Designing a nanobody against Cmr5

The target is the CRISPR type III-B/RAMP module-associated protein Cmr5 from Alphaproteobacteria.

Target sequence: MMTMQTLDQRRAKHAWAAVQKAKSESVQDYKREAKRLPLRIQTAGLGHAVAFANAKKKANERVAGDVATWVLEALNRDDRTSREKSRQLMEQITKNDADWLRRATQEALAYLMWLSRFAEAEIADGDNGE

Starting nanobody, numbered sequentially along the chain: QVQLVESGGGLVQAGGSLRLSCAASGITDSILLVGWYRQAPGKERELVAGIFLGDGSTYYADSVKGRFTISRDNAKNTVYLQMNSLKPEDTAVYYCAAIGYDSPGRKYWGQGTQVTVSS

Predicted complex (target, then binder):
Amino acid sequence: MMTMQTLDQRRAKHAWAAVQKAKSESVQDYKREAKRLPLRIQTAGLGHAVAFANAKKKANERVAGDVATWVLEALNRDDRTSREKSRQLMEQITKNDADWLRRATQEALAYLMWLSRFAEAEIADGDNGE
Amino acid sequence: QVQLVESGGGLVQAGGSLRLSCAASGITDSILLVGWYRQAPGKERELVAGIFLGDGSTYYADSVKGRFTISRDNAKNTVYLQMNSLKPEDTAVYYCAAIGYDSPGRKYWGQGTQVTVSS
Repeated sequence: MMTMQTLDQRRAKHAWAAVQKAKSESVQDYKREAKRLPLRIQTAGLGHAVAFANAKKKANERVAGDVATWVLEALNRDDRTSREKSRQLMEQITKNDADWLRRATQEALAYLMWLSRFAEAEIADGDNGE
Repeated sequence: QVQLVESGGGLVQAGGSLRLSCAASGITDSILLVGWYRQAPGKERELVAGIFLGDGSTYYADSVKGRFTISRDNAKNTVYLQMNSLKPEDTAVYYCAAIGYDSPGRKYWGQGTQVTVSS
């Protein structure tokens, strides 16, 4: 239990930073897409959700990239290239077995719980969360 | 329930320094992070700096990096914002806010403290 809380703190820190960066760059629709992505993962799976986000670009791709950065770090630490993280995640999904995909999906959803809630708290349309 | 009280604001000349304090009371062991936010007239409230109470790691907005330092004193249940090299653009009401583990989308706010930087 204590180890899971520590990992959850790491998810929260990464998600907080990602939200602040997206806010400072005025990424249009970031909050909306951060709230929608968990549902897409739950209904269609991580691979489909990330592929969809990559094809849609803009906020969808940005949110998927933030998720991928965390998941790759949490499960695989580093990629030896500087390629976009959501595309690297798609490669890992196709290369690895079902157990890896299950763990990646669990990490993505756990991270998105923080990401969506911090986006709600920090990206305001007139202080709705205050 | 957490109560936050800011202090340390005031009038200061450009280039000067101020230290803001955020004293926390009540049930403080549920706090995940404390942030300093500021709101200038006619602008939205913006995050300035944050500190995660578990491991002490910090976050800074780009506009204040290198000039502001967030820190804590656990013995006093107080978070500080040291503001150096102040600019007129830093003029705002500064608020501290706490985010708890149980409601990460909700913040507990202090009353705010005015910081005015004259040129």

All structures and binding outcomes here come from computation, and none has been measured.

What does Leu32→Tyr in the binder's CDR1 do?

Result: The modelled interaction gets weaker. Tyr32 keeps leucine's contacts with target Trp114 and Phe118 and also reaches Ala12, while binder Tyr101 settles against target Gln9. Extra contact does not guarantee a better fit, and this aromatic patch may prefer the smaller, nonpolar leucine.

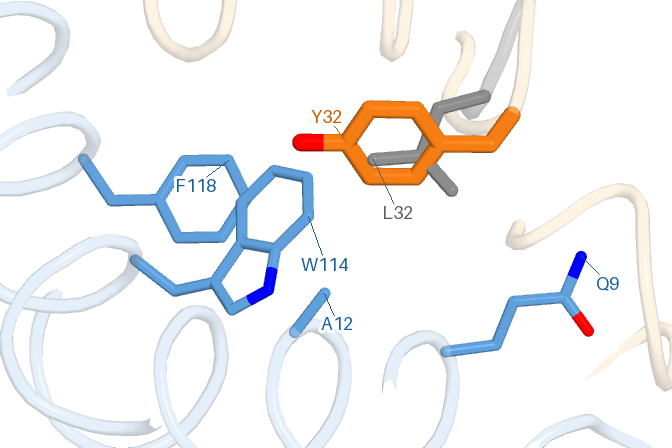
Leu32→Tyr near target Gln9, Ala12, Trp114 and Phe118, with the old side chain gray, the new one orange and target residues blue. Dashes in these pictures mark polar contacts in a single prediction; only those that persist from model to model count as bonds in the text.

How does Ser30→Arg, also in CDR1, fare?

Result: This mutant is a better predicted binder and becomes the parent sequence. Neither side chain holds a steady contact with the target, so the cause is unclear. Elsewhere, binder Pro104 gains target Phe118, and binder Tyr59 loses target Trp16.

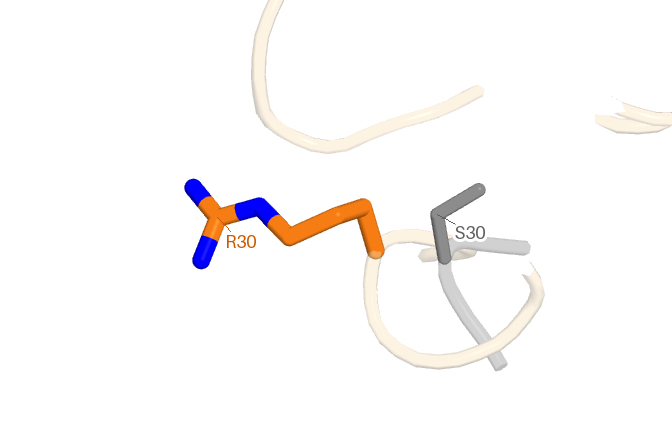
Ser30→Arg, with no target residue near enough to draw.

What happens when Leu32→Asn is combined with Ser57→Gly and Tyr59→Pro in CDR2?

Result: The mutant is far less likely to bind, by the model, and has no reliable placement on the target. In the parent, Leu32 lies against target Trp114 and Phe118, Ser57 hydrogen-bonds to Lys13, and Tyr59 rests on Gln20. Any of these could matter, and glycine and proline may also disturb the backbone.

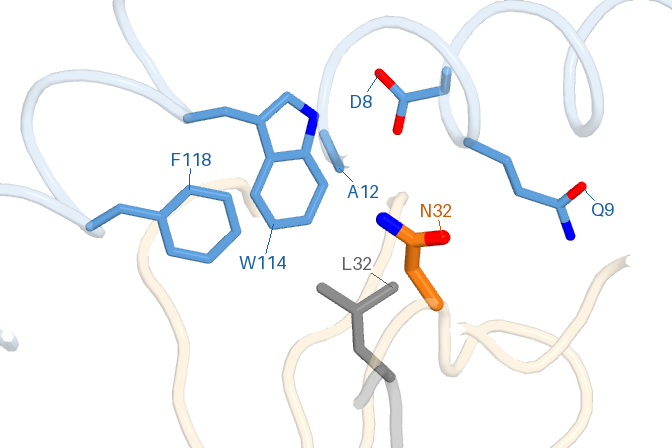
Leu32→Asn with target Asp8, Gln9, Ala12, Trp114 and Phe118.

What about Leu33→Ile in CDR1?

Result: Predicted binding is about the same, and the parent sequence stays. Isoleucine touches target Trp16 and Phe118 just as leucine does, though binder Ser57 no longer presses against target Lys13. The site seems to accept either of these similarly sized hydrophobic residues.

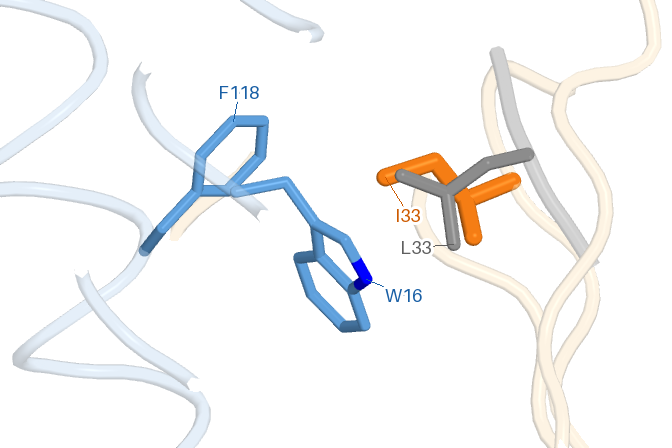
Leu33→Ile beside target Trp16 and Phe118.

What follows from Tyr101→Gln and Pro104→Arg in CDR3?

Result: The pair makes a poorer predicted binder. Tyr101 hydrogen-bonds to target Gln9 and leans on Trp114, and Pro104 sits against Trp114, Arg117 and Phe118, but their replacements only graze the target. The binder shifts, and its Leu32 loses target Phe118. A new backbone hydrogen bond from binder Ser103 to target Arg117 apparently cannot offset the lost packing.

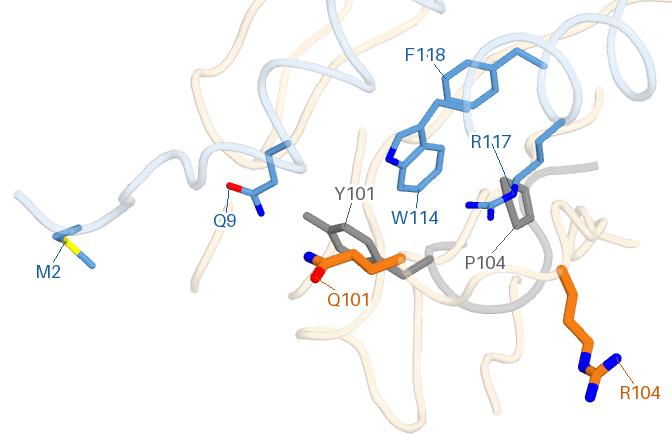
Tyr101→Gln and Pro104→Arg with target Met2, Gln9, Trp114, Arg117 and Phe118.

How does the model respond to Gly54→Ile in CDR2?

Result: The modelled interaction weakens. Gly54 only brushes target Met2 and Thr3, whereas Ile54 lies against Gln9, and binder Ser57 loses its packing on target Lys13. A branched, greasy side chain may be a poor match for this polar spot.

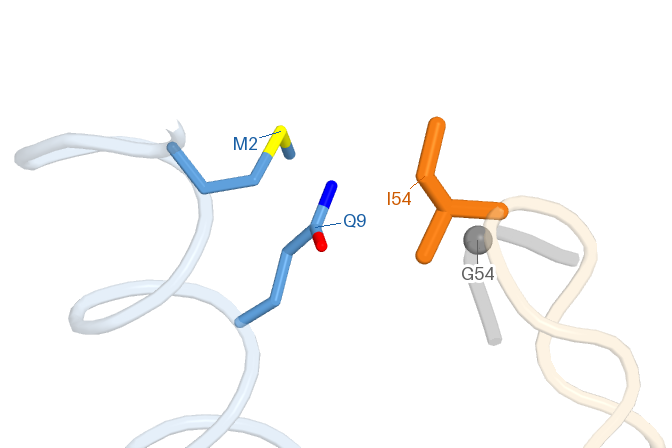
Gly54→Ile near target Met2 and Gln9.

What if Gly54→Ile comes with Phe52→Asp in CDR2 and Ile99→Thr in CDR3?

Result: Binding becomes far less likely, by the model, which finds no dependable pose. The parent's Phe52 covers target Lys13 and Trp16, and its Ile99 meets Trp16 and Phe118. Smaller polar residues probably strip hydrophobic cover from Trp16, on top of an edit already unfavorable alone.

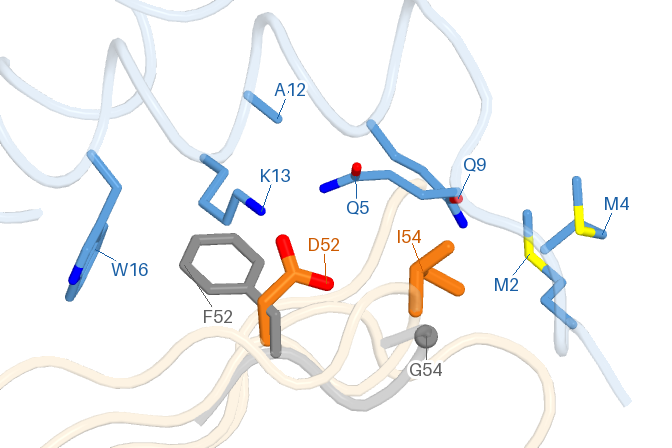
Gly54→Ile and Phe52→Asp, laid onto the parent's pose, with target Met2, Met4, Gln5, Gln9, Ala12, Lys13 and Trp16.

How do Phe52→Trp, Tyr101→Trp and Lys107→Leu work together?

Result: This is a much poorer predicted binder, with no convincing complex. In the parent, CDR3's Lys107 forms a salt bridge with target Glu122 and a hydrogen bond to the Ala121 backbone, and leucine's side chain can make neither. Tyr101's hydroxyl also goes, and both aromatic positions grow, so no single edit can be blamed.

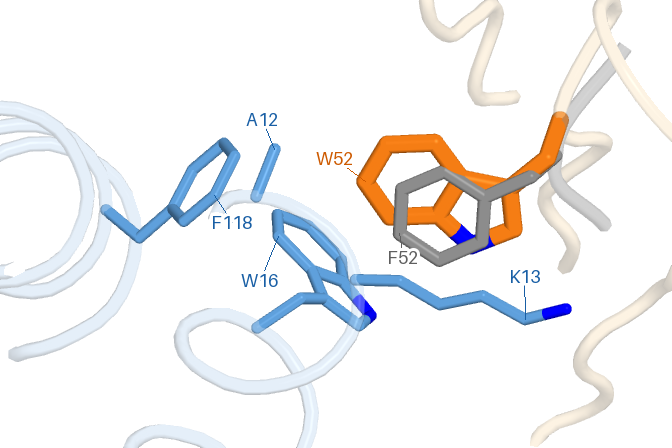
Phe52→Trp with target Ala12, Lys13, Trp16 and Phe118.

What is the effect of Leu32→Glu, Leu33→Ala and Tyr59→Glu?

Result: The model finds this mutant much less likely to bind and cannot place it reliably. The parent's two leucines together cover target Trp16, Trp114 and Phe118, so charging one and shortening the other plausibly undoes that packing. The effect of replacing Tyr59, beside target Gln20, cannot be separated out.

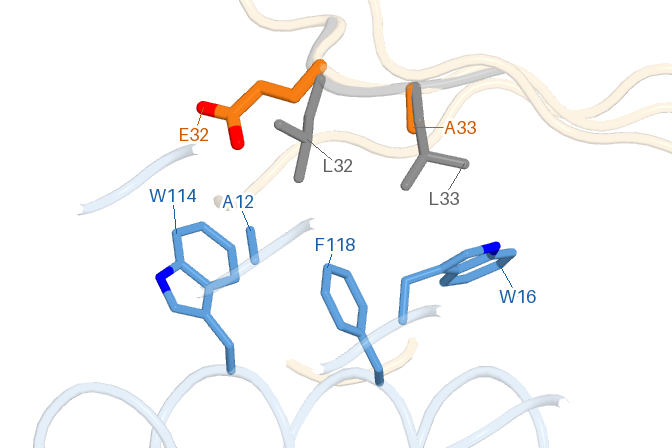
Leu32→Glu and Leu33→Ala, laid onto the parent's pose, with target Ala12, Trp16, Trp114 and Phe118.

Where do Phe52→Glu and Tyr101→Gln lead?

Result: They give a far poorer predicted binder whose position is uncertain. The edits remove the rings that meet target Lys13, Trp16 and Trp114. Glutamate could in principle pair with Lys13, but it is probably a poor substitute for an aromatic surface against Trp16.

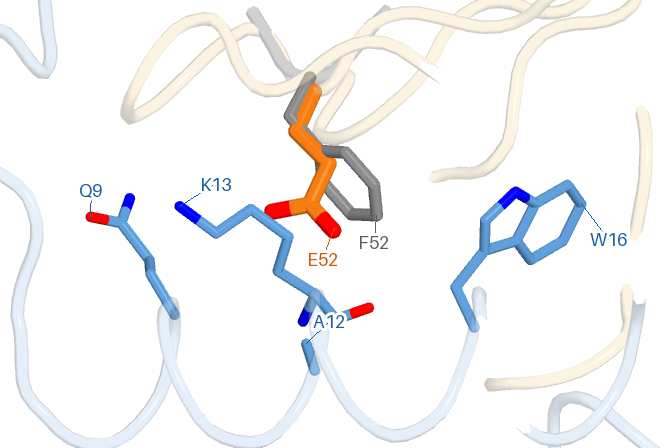
Phe52→Glu, laid onto the parent's pose, with target Gln9, Ala12, Lys13 and Trp16.

What comes of Phe52→Trp and Gly54→Arg with Gly100→Leu in CDR3?

Result: The modelled interaction gets stronger, and all three edits enter the parent sequence. Trp52 keeps target Lys13 and Trp16 and extends to Ala12 and Phe118. Arg54 lies against target Gln9, while position 100 still has no steady contact. Binder Lys107 gains packing on target Ala121, though binder Leu33 loses Phe118 and Ser57 loses packing on Lys13. The broader ring is an appealing explanation, but this mutant does not isolate it.

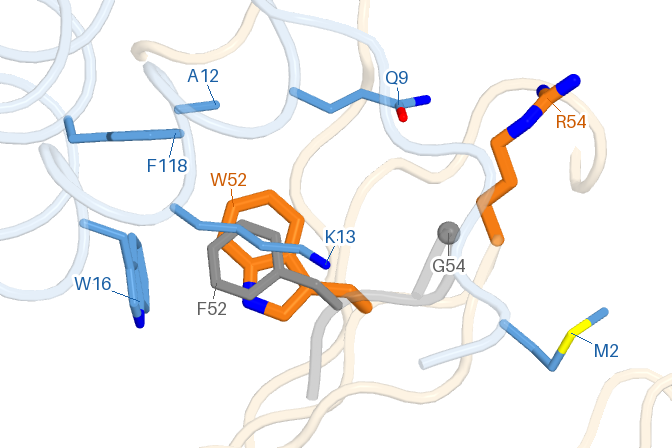
Phe52→Trp and Gly54→Arg with target Met2, Gln9, Ala12, Lys13, Trp16 and Phe118.

How does a mutant with Leu33→Phe, Trp52→Arg and Tyr101→Leu compare?

Result: It is far less likely to bind, by the model, and no trustworthy pose emerges. Arginine swaps Trp52's broad ring for a positive charge near target Lys13, and phenylalanine may crowd the place where Leu33 meets target Trp16. Tyr101 only skims target Trp114 in this parent, so it has less contact to lose.

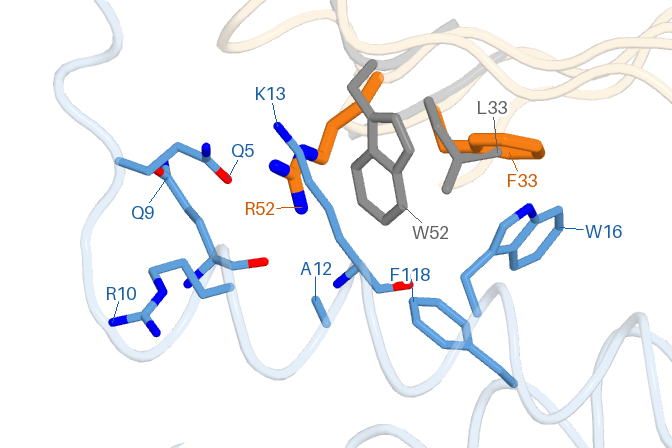
Trp52→Arg and Leu33→Phe, laid onto the parent's pose, with target Gln5, Gln9, Arg10, Ala12, Lys13, Trp16 and Phe118.

What do Tyr59→Glu in CDR2 and Ser103→Asp in CDR3 bring?

Result: A better predicted binder emerges and becomes the parent sequence. Tyr59 only brushes target Gln20, whereas Glu59 hydrogen-bonds to Trp16, presumably through the ring NH. Binder Leu33 also regains target Phe118. Position 103 has no steady contact before or after, so the new bond is a plausible cause, although the edits are not tested separately.

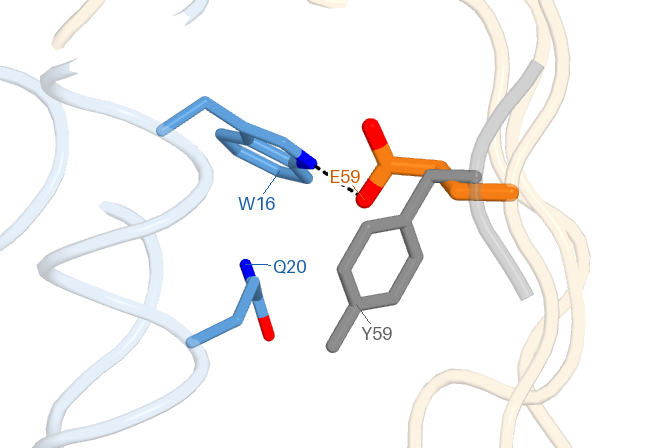
Tyr59→Glu beside target Trp16 and Gln20.

What happens with Trp52→Phe and Ile99→Phe?

Result: The modelled interaction gets much weaker. Phe52 keeps target Lys13 and Trp16 but gives up Ala12 and Phe118. Phe99 retains isoleucine's contacts and adds target Ala121, and binder Asp55 gains a hydrogen bond to target Gln5. However, binder Leu32 and Pro104 both lose Phe118, suggesting that moving bulk from position 52 to 99 spoils the fit around that ring.

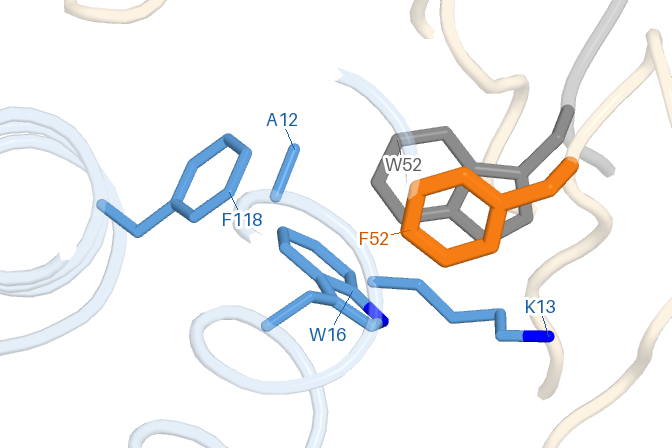
Trp52→Phe with target Ala12, Lys13, Trp16 and Phe118.

How do Leu32→Ala and Arg54→Asn fare with Arg106→Trp in CDR3?

Result: The combination is a much poorer predicted binder. Ala32 no longer holds target Trp114 or Phe118, and binder Leu33 also loses Phe118. Asn54 gains a hydrogen bond to target Gln9, and binder Tyr101 settles on Trp114, while position 106 only grazes target Ala121 either way. The lost hydrophobic packing is the likeliest explanation.

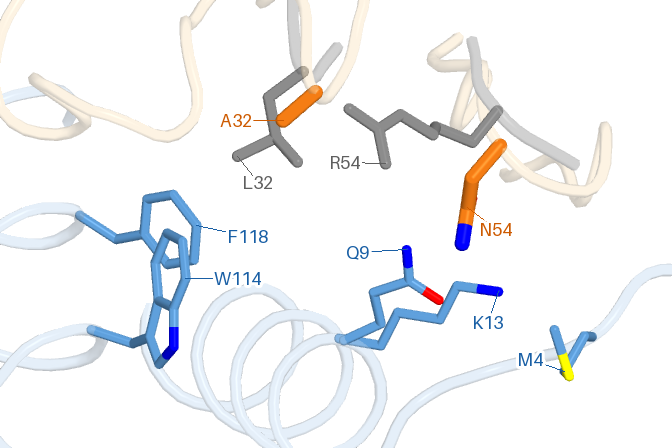
Arg54→Asn and Leu32→Ala with target Met4, Gln9, Lys13, Trp114 and Phe118.

What does Arg54→Asn do alone?

Result: The modelled interaction is essentially unchanged, so Arg54 stays. Asparagine hydrogen-bonds to and rests against target Gln9, which arginine only skims in this parent, yet the closer contact brings no clear gain. This points to the edits at 32 or 106 as the source of the previous mutant's decline.

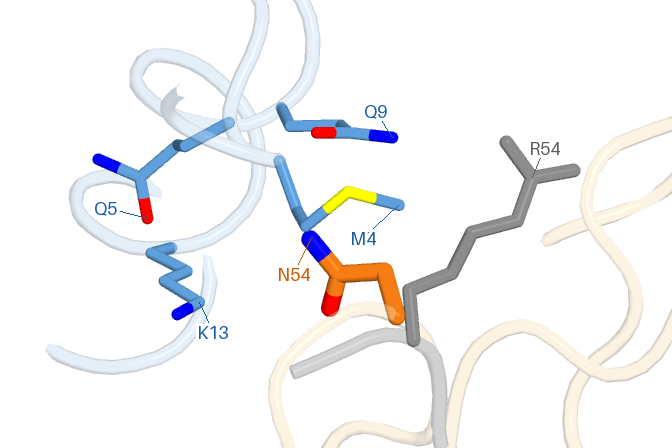
Arg54→Asn near target Met4, Gln5, Gln9 and Lys13.

What is the outcome of Leu33→Gln and Ile99→Lys?

Result: By the model, the mutant is far less likely to bind, and it has no credible pose. Both original residues nestle against target Trp16 and Phe118. Burying an amide and a charge there would probably cost their interactions with water and return little.

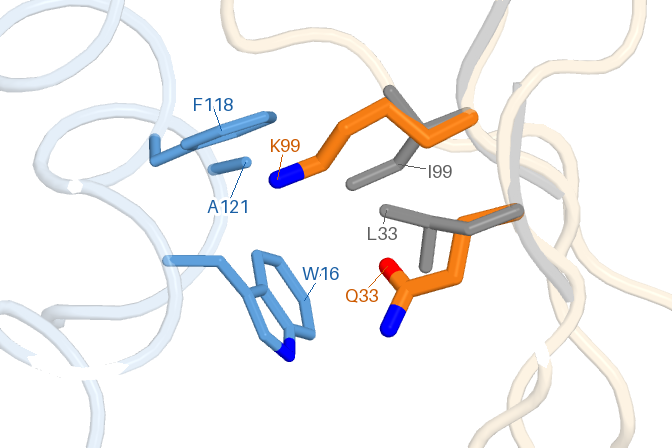
Ile99→Lys and Leu33→Gln, laid onto the parent's pose, with target Trp16, Phe118 and Ala121.

The best design overall carries Ser30→Arg, Phe52→Trp, Gly54→Arg, Tyr59→Glu, Gly100→Leu and Ser103→Asp. It is a far better predicted binder than the start, with a confidently modelled interface.

Final sequence: QVQLVESGGGLVQAGGSLRLSCAASGITDRILLVGWYRQAPGKERELVAGIWLRDGSTEYADSVKGRFTISRDNAKNTVYLQMNSLKPEDTAVYYCAAILYDDPGRKYWGQGTQVTVSS

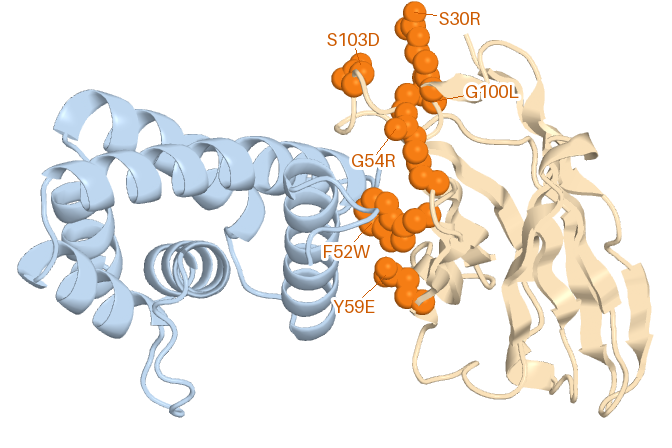
The final complex, with the target pale blue, the binder pale orange and side chains that differ from the start as orange spheres.

The predictions favor close hydrophobic cover for the target's helical patch of Trp16, Trp114 and Phe118. In the binder, that means leucine at 32, leucine or isoleucine at 33, tryptophan at 52, isoleucine at 99 and proline at 104, with framework Leu47 against target Trp16 and Gln20.

Around that core, the favored design matches polar partners. Binder Asp55 forms a salt bridge and Ser57 a hydrogen bond with target Lys13, Glu59 bonds to target Trp16, and Lys107 and framework Tyr37 engage target Glu122. Binder position 54 accepts arginine or asparagine, while Arg30, Leu100 and Asp103 are retained without a contact that explains their role.

The predictions disfavor tyrosine at 32 and isoleucine at 54. They also discourage shrinking the core side chains or making them polar or charged, though that evidence comes from combined edits. Preserving the fit around the target's aromatic rings appears to matter more than adding contacts.